Designing a minibinder against a bacterial tautomerase

A cysteine flanked by methionines lies on a helix of the tautomerase enzyme from Pseudoteredinibacter isoporae, beside a strand that a binder can pair with. Here a 64-residue minibinder is varied at that site. All structures and binding effects described are computed, and none has been measured.

Target sequence: MNKYRVIASVHEGGVWEQRFKALEQAIKNAYGIVDPNASVSVVWQRIPAGQAYLAGEPSTTSTVVPPVPVDIKQEIREQFMHAVCQEWMEITGCSVNEIIVNAMNEDMVAKYMQISQGRLSKSKAKSRFALMFITALLKKWLRGYTSFNINLKS

Starting binder: EELEITSPKAPGYVDLYTPALDKFIQVFVDENGEVVKVKVDGEEREIKEVKILPNGFTYDIVVD

Co-folded model of the target and the binder:
């Protein structure tokens, strides 16, 4: 039985907190595309507000990193990423602007965990991120969520 | 057409799907952490700009 550790970077206080069991089951079900004998666990990394980005701007985007076998066909990897993304949006009700799926080769996961754990490094960075959070929250409320304009440079 | 791609910082090859773009994206990163190639739906694109965003963990990539 192959074991996969999915890394989900999610913003603190997000909808995932009430949905995490359903999200874990959906990810496990999607692994049937990649490995029908997969044993799946999810590592939830809580990201302080203002530290996620989409298209150059602060956002509430989650990044879901489900590892896959190194030799998997690209078509299967793509089917898998799409399936994980669709289930995530369905369960959380999030917009297209709030999820990114990265199907990482399983041999890179340990290194990725090291990199992702250092997302806050210093108190100065925390202060800047606190200010960015307030600004992003106001923009979100004023702008509303739409999916179609996130491709534009600001 | 110009696309703005958001990619996590990762050690080497990054394969991702972003429903905002509805595209499958491959980001190739060398041993120095520099983005050297980007494919969108299997087609290599010209890299116009790459920057690390203030969180230190996210690439913002513009391709043509």
């Amino acid at each position: 039985m192959n074991k996969y550790r999915v890394i989900a970077s999610v913003h603190e206080g997000g909808v995932w907190e009430q949905r995490f069991k359903a999200l874990e089951q959906a990810i496990k079900n999607a692994y049937g595309i990649v490995d029908p004998n997969a044993s799946v666990s999810v590592v939830w990394q809580r990201i302080p507000a203002g530290q996620a980005y989409l298209a150059g701007e602060p956002s509430t985007t989650s990044t879901v990193v489900p590892p896959v076998p190194v030799d998997i066909k690209q078509e299967i990897r793509e089917q898998f990423m799409h399936a994980v993304c669709q289930e995530w949006m369905e369960i959380t009700g999030c917009s297209v602007n709030e999820i990114i799926v990265n199907a990482m080769n399983e041999d890179m996961v340990a290194k990725y965990m090291q990199i992702s754990q250092g997302r806050l490094s210093k108190s100065k960075a925390k202060s800047r991120f606190a200010l960015m959070f307030i600004t992003a929250l106001l923009k979100k409320w004023l702008r509303g969520y739409t999916s179609f304009n996130i491709n534009l440079k600001s | 057409e110009e696309l703005e791609i958001t990619s996590p910082k990762a050690p080497g090859y990054v394969d991702l799907y972003t429903p905002a773009l509805d595209k499958f994206i491959q980001v190739f990163v060398d041993e120095n952490g520099e983005v050297v190639k980007v494919k969108v739906d299997g087609e290599e694109r010209e890299i116009k700009e790459v920057k690390i965003l203030p969180n230190g963990f996210t690439y913002d990539i513009v391709v043509d």

At the outset, the binder's second strand pairs with the target's backbone at Val101 and Ala103, while its Tyr17 and Pro19 lie against the target's Cys85. Each new design is compared with the working design, the best one so far.

What happens when the binder's loop residue Phe57 becomes Ser? Predicted affinity falls. The ring rests on the target's Ile115, Gly118 and Arg119, whereas serine finds no lasting partner and the binder shifts. A small polar group probably cannot replace that broad cover.

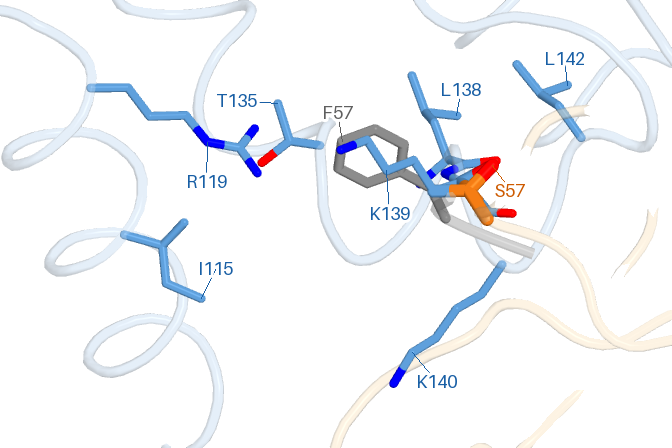
Phe57 to Ser, with target residues including Ile115 and Arg119; in close-ups the old side chain is gray, the new one orange and the target blue. Only one of the repeated predictions is pictured each time, with dashes for its possible hydrogen bonds; the discussion ignores those that don't recur across predictions.

How does a design with Pro11 to Tyr, Leu53 to Tyr and Asp60 to Gln fare? It scores below the working design. The binder's loop proline touches the target's Met108, Lys111 and Ile115, but tyrosine keeps only Met108. At binder position 53, the new ring retains the target's Tyr53 and loses its Gly56, and position 60 stays peripheral. The binder moves and its first strand loses contacts, though no single substitution can be blamed.

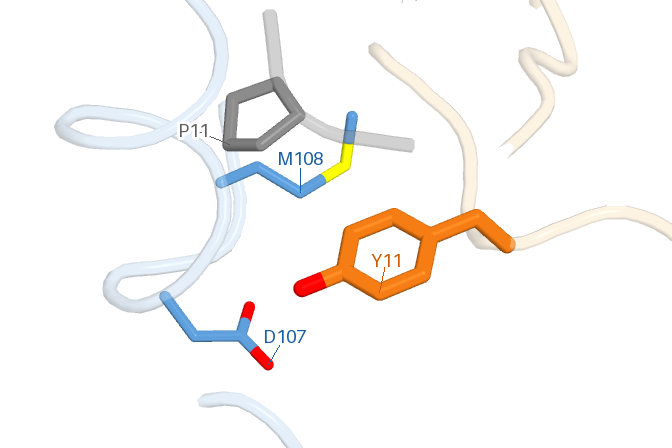
Pro11 to Tyr near the target's Asp107 and Met108, with the old binder laid onto the new pose.

What follows from Pro8 to Lys, in the binder's first strand? Predicted binding is weaker. Proline sits against the target's Asn102, while lysine makes no steady contact. The pose changes and the binder's Glu4 and Thr6 let go of the target's Ala55, suggesting that proline helps position this strand.

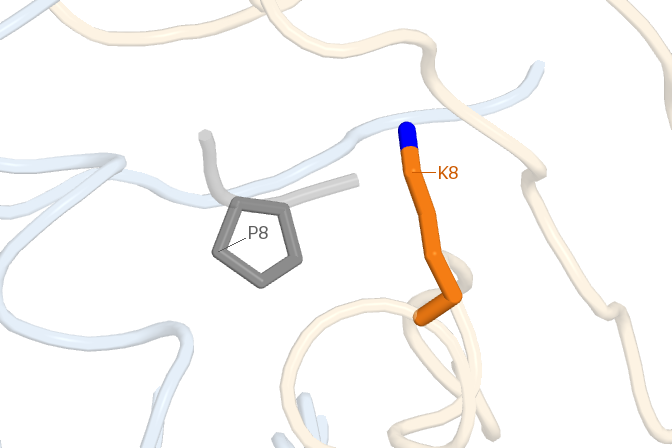
Pro8 to Lys, with the old binder laid onto the new pose and no target residue near enough to draw.

What about Lys9 to Arg, in the adjoining binder loop? Predicted affinity rises. Lysine only grazes the target's Tyr112 and Ile115, but arginine lies against the target's Arg119 and forms a hydrogen bond with it through the backbone. Arginines can stack their flat ends despite sharing a charge, which may help here. Arg9 joins the working design.

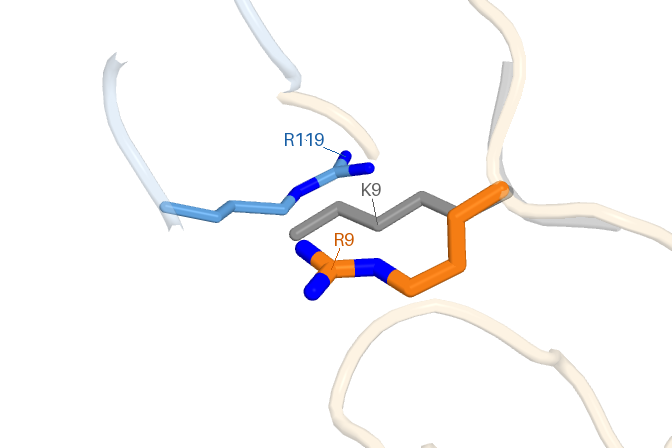
Lys9 to Arg beside the target's Arg119.

How does the binder respond to Pro8 to Gly? The modelled interaction gets much weaker. Glycine gives up the contact with the target's Asn102, and neighbouring Arg9 loses its hold on the target's Arg119. Since lysine also scores below proline here, the ring's restraint on the backbone may be what matters.

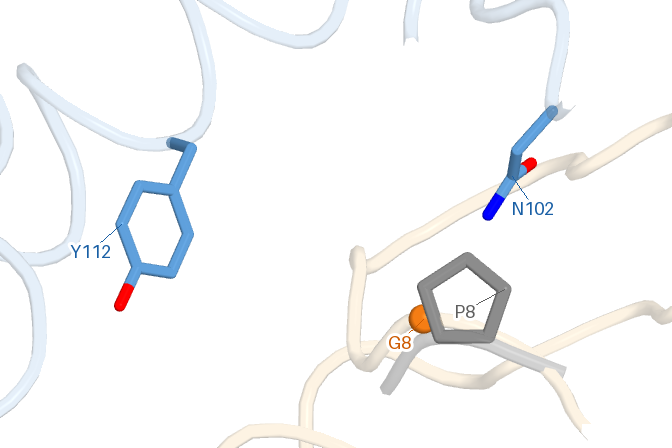
Pro8 to Gly, with the target's Asn102 and Tyr112.

What does Arg9 to Tyr do? It makes a poorer predicted binder. Tyrosine lies on the target's Ile115 and Arg119, but the hydrogen bond from position 9 is gone, and the binder's Phe57 leaves the target's Arg119 and Leu120. The ring may disturb how the two binder loops share this helix.

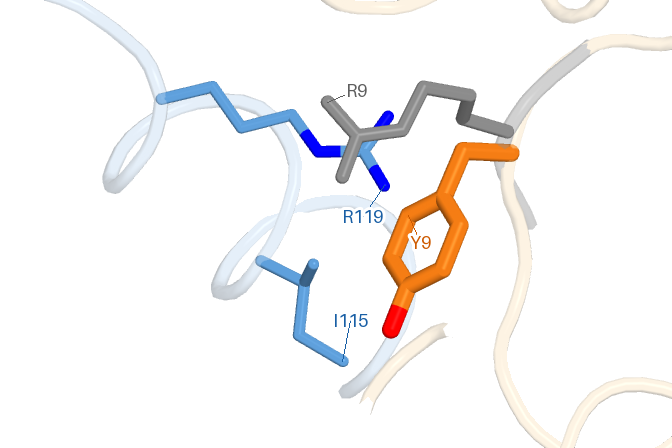
Arg9 to Tyr, with the target's Ile115 and Arg119.

What is the effect of Thr6 to Trp, in the binder's first strand? Predicted affinity falls sharply. Threonine nestles against the target's Leu54 and Ile100 and hydrogen-bonds to the backbone of its Ala55. Tryptophan loses all of this and meets the target's Arg143 in a displaced pose, so the space is probably too tight for it.

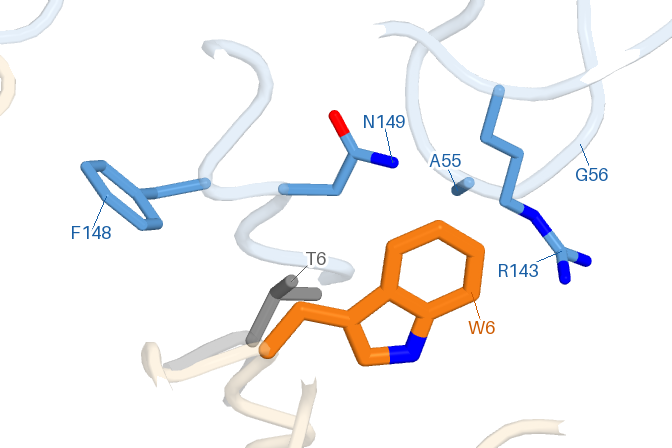
Thr6 to Trp, with target residues including Ala55, Gly56 and Arg143, and the old binder laid onto the new pose.

What if the binder's loop residue Asn55 becomes Asp? Predicted binding is far weaker. Both side chains touch the target's Tyr53 and Leu152, but only asparagine hydrogen-bonds to the backbone of its Gln51. Aspartate has no side-chain hydrogen to donate, and placing its charge by a backbone oxygen is likely costly.

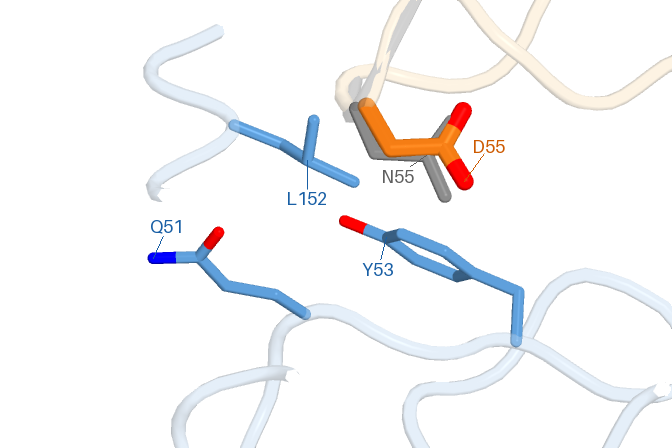
Asn55 to Asp among the target's Gln51, Tyr53 and Leu152.

Where do Ala10 to Leu, Pro19 to Tyr and Ala20 to Ile together leave the design? It scores far below the working design. Binder position 10 still touches the target's Tyr112. Proline at 19 fits among the target's Cys85, Met89, Val96 and Ile99, but tyrosine keeps only Cys85 of these, reaching Met81 and pairing with Val101. Isoleucine at 20 trades the backbone bond to the target's Val96 for contact with Leu54 and Ile100. The strand seems to slip out of register, though the culprit is not isolated.

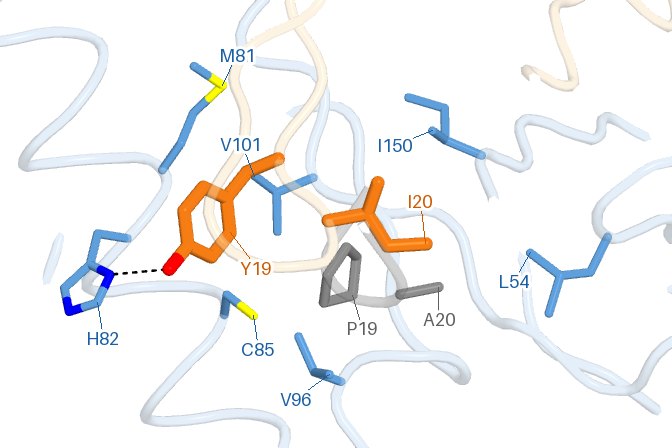
Pro19 to Tyr and Ala20 to Ile, with target residues including Leu54, Cys85, Val96 and Val101, and the old binder laid onto the new pose.

What comes of Asp15 to Arg, in the binder's second strand? The result is a much poorer predicted binder. Aspartate hydrogen-bonds to the target's Gln74 and forms a salt bridge with its Arg77. Arginine preserves the backbone pairing with the target's Ala103 but loses both side-chain bonds, and its positive charge near Arg77 probably adds repulsion.

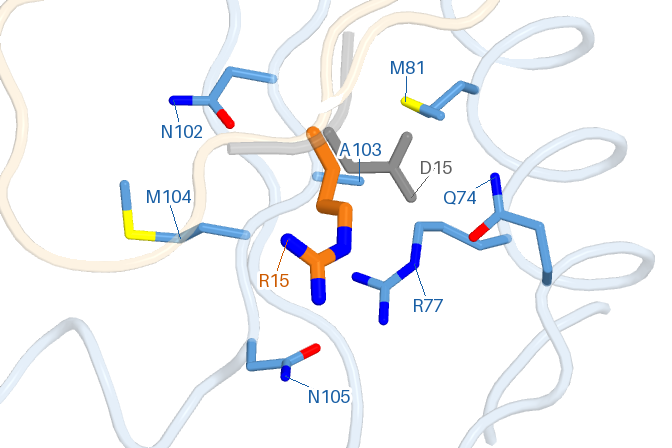
Asp15 to Arg, with target residues including Gln74, Arg77 and Ala103.

How does Ala20 to Ser, in the loop after that binder strand, turn out? The modelled interaction gets stronger. Serine keeps the backbone bond to the target's Val96 and adds contact with its Asn97. A small polar group plausibly suits that polar neighbour without crowding the backbone. Ser20 is carried forward.

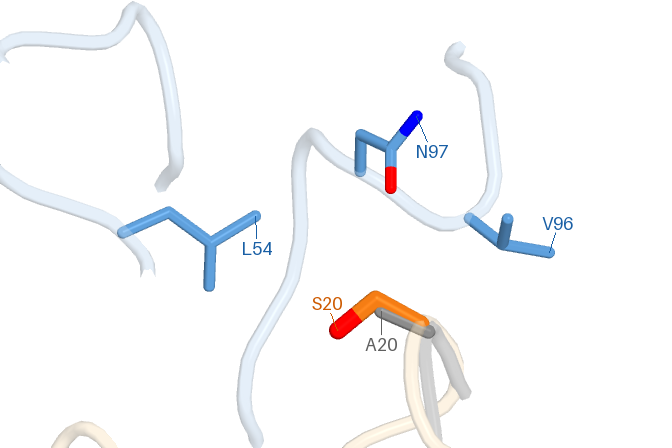
Ala20 to Ser, with the target's Leu54, Val96 and Asn97.

What results from combining Glu4 to Asp, Gln26 to Glu and Asn55 to Asp? Predicted affinity falls. Binder position 4 stays on the target's Ala55, and position 26 remains marginal. Asp55 again lacks the bond to the target's Gln51; it gains a salt bridge with the target's Arg119, from which the binder's Arg9 withdraws. Its earlier showing alone makes Asp55 the likeliest cause.

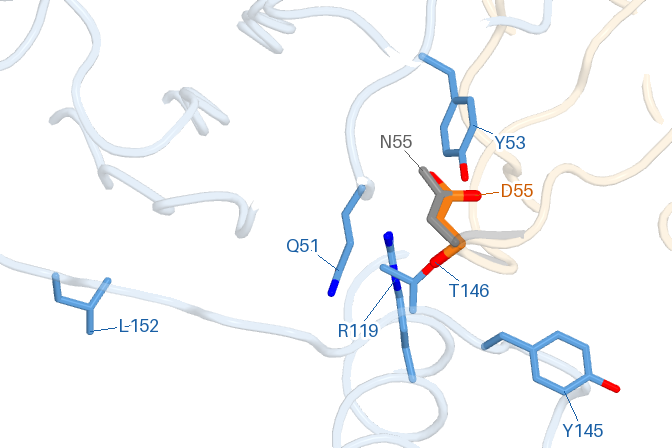
Asn55 to Asp, with target residues including Gln51, Tyr53 and Arg119.

What does Thr58 to Leu, in the binder's sixth strand, bring? Predicted binding is weaker. Threonine hardly reaches the target's Tyr53, while leucine settles against it, so the contacts do not explain the loss. Threonine's general preference for strands is one possible reason.

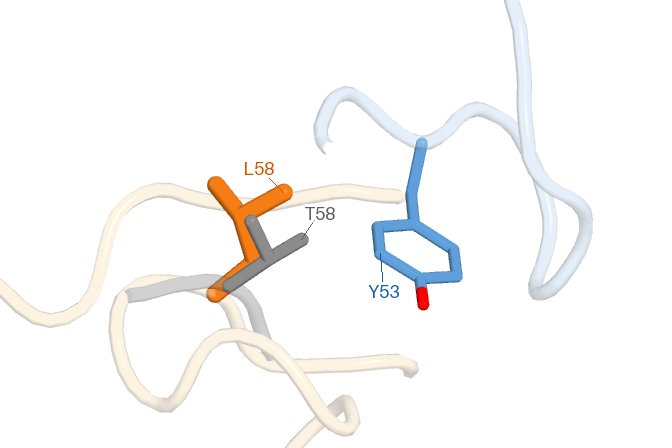
Thr58 to Leu beside the target's Tyr53.

How do Glu4 to His, Asp15 to Asn and Phe57 to Glu fare together? This design scores above the working design. The binder's His4 stays on the target's Ala55. Asn15 gives up the salt bridge with the target's Arg77 but keeps the bonds to Gln74 and Ala103. Glu57 still touches the target's Leu152, and replaces the ring's other packing with a hydrogen bond to Ser116 and a salt bridge to Arg119. That pairing is an attractive explanation, but credit cannot be divided. All three substitutions enter the working design.

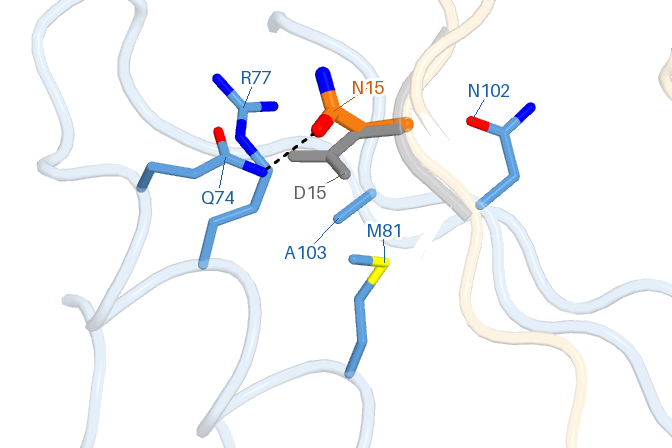
Asp15 to Asn, with target residues including Gln74, Arg77 and Ala103.

What happens with Leu16 to Val, Leu53 to Tyr and Glu57 to Val? Predicted affinity falls steeply. In the binder's second strand, valine only brushes the target's Ile100 and Asn102, which leucine covers. The binder's new Tyr53 adds a hydrogen bond to the backbone of the target's Gly56. Val57 retains the target's Leu152 but cannot bond to Ser116 or Arg119, a plausible source of the drop, although it is not tested alone.

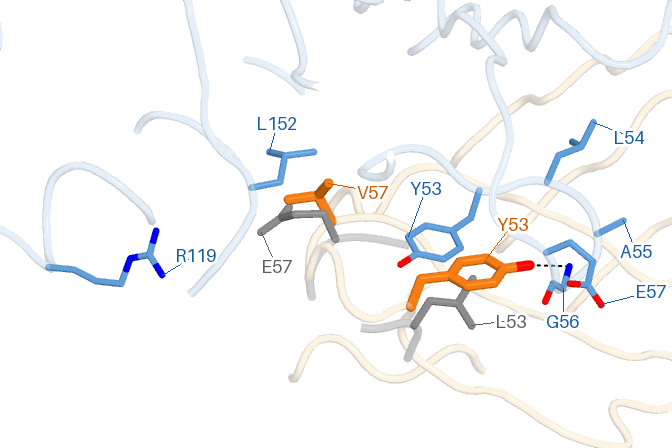
Leu53 to Tyr and Glu57 to Val, with target residues including Tyr53, Gly56, Arg119 and Leu152.

What is the outcome of Phe24 to Tyr, in the binder's third strand? Predicted binding is about the same, and Phe24 stays. Phenylalanine touches the target's Glu78, Met81 and His82, while tyrosine keeps only Glu78, suggesting some tolerance at this spot.

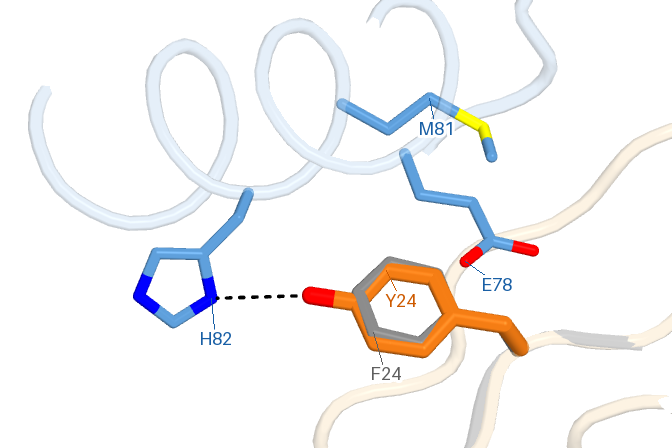
Phe24 to Tyr, with the target's Glu78, Met81 and His82.

What does Leu16 to Ala do to the binder? Predicted affinity is essentially unchanged, and Leu16 stays. Alanine loses the packing on the target's Ile100 and Asn102, while the binder's Pro8 regains Asn102, perhaps compensating. Bulk here seems dispensable, which makes Val16 a less likely cause of the earlier drop.

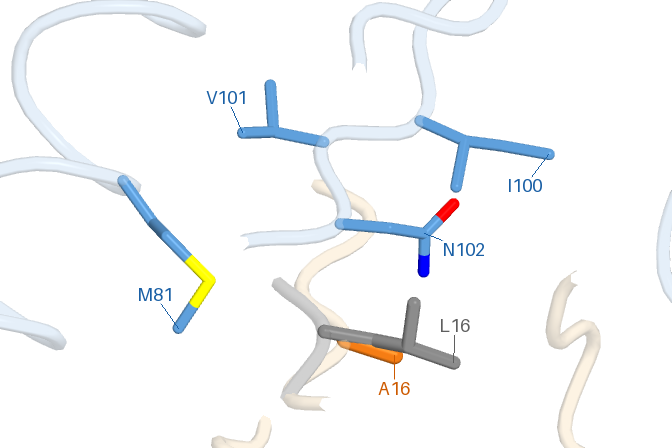
Leu16 to Ala, with the target's Met81, Ile100, Val101 and Asn102.

The best design overall carries Glu4 to His, Lys9 to Arg, Asp15 to Asn, Ala20 to Ser and Phe57 to Glu. It is a far better predicted binder than the start, and its interface is modelled with confidence.

Final binder: EELHITSPRAPGYVNLYTPSLDKFIQVFVDENGEVVKVKVDGEEREIKEVKILPNGETYDIVVD

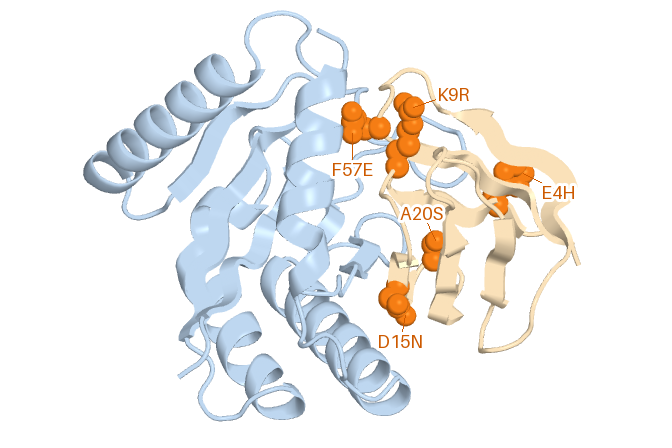
The whole final complex, with the target pale blue, the binder pale orange and the side chains that differ from the start as orange spheres.

For this target, the predictions favor a binder that pairs its backbone with the target's Val96, Val101 and Ala103, with Tyr17 and Pro19 covering the patch around the target's Cys85. They favor a compact hydrogen-bonding threonine at binder position 6, rigid proline at 8, small polar serine at 20 and an asparagine at 55 that can donate to the target's Gln51 backbone. Binder position 15 suits Asp or Asn facing the target's Gln74 and Arg77. The target's Arg119 is best met by the binder's Arg9 and Glu57, though the glutamate succeeds only as part of a combination. Binder positions 16 and 24 allow some latitude. The predictions argue against tryptophan at 6, glycine or lysine at 8, tyrosine at 9, arginine at 15, aspartate at 55, serine at 57, leucine at 58, and enlarging 10, 19 and 20 together.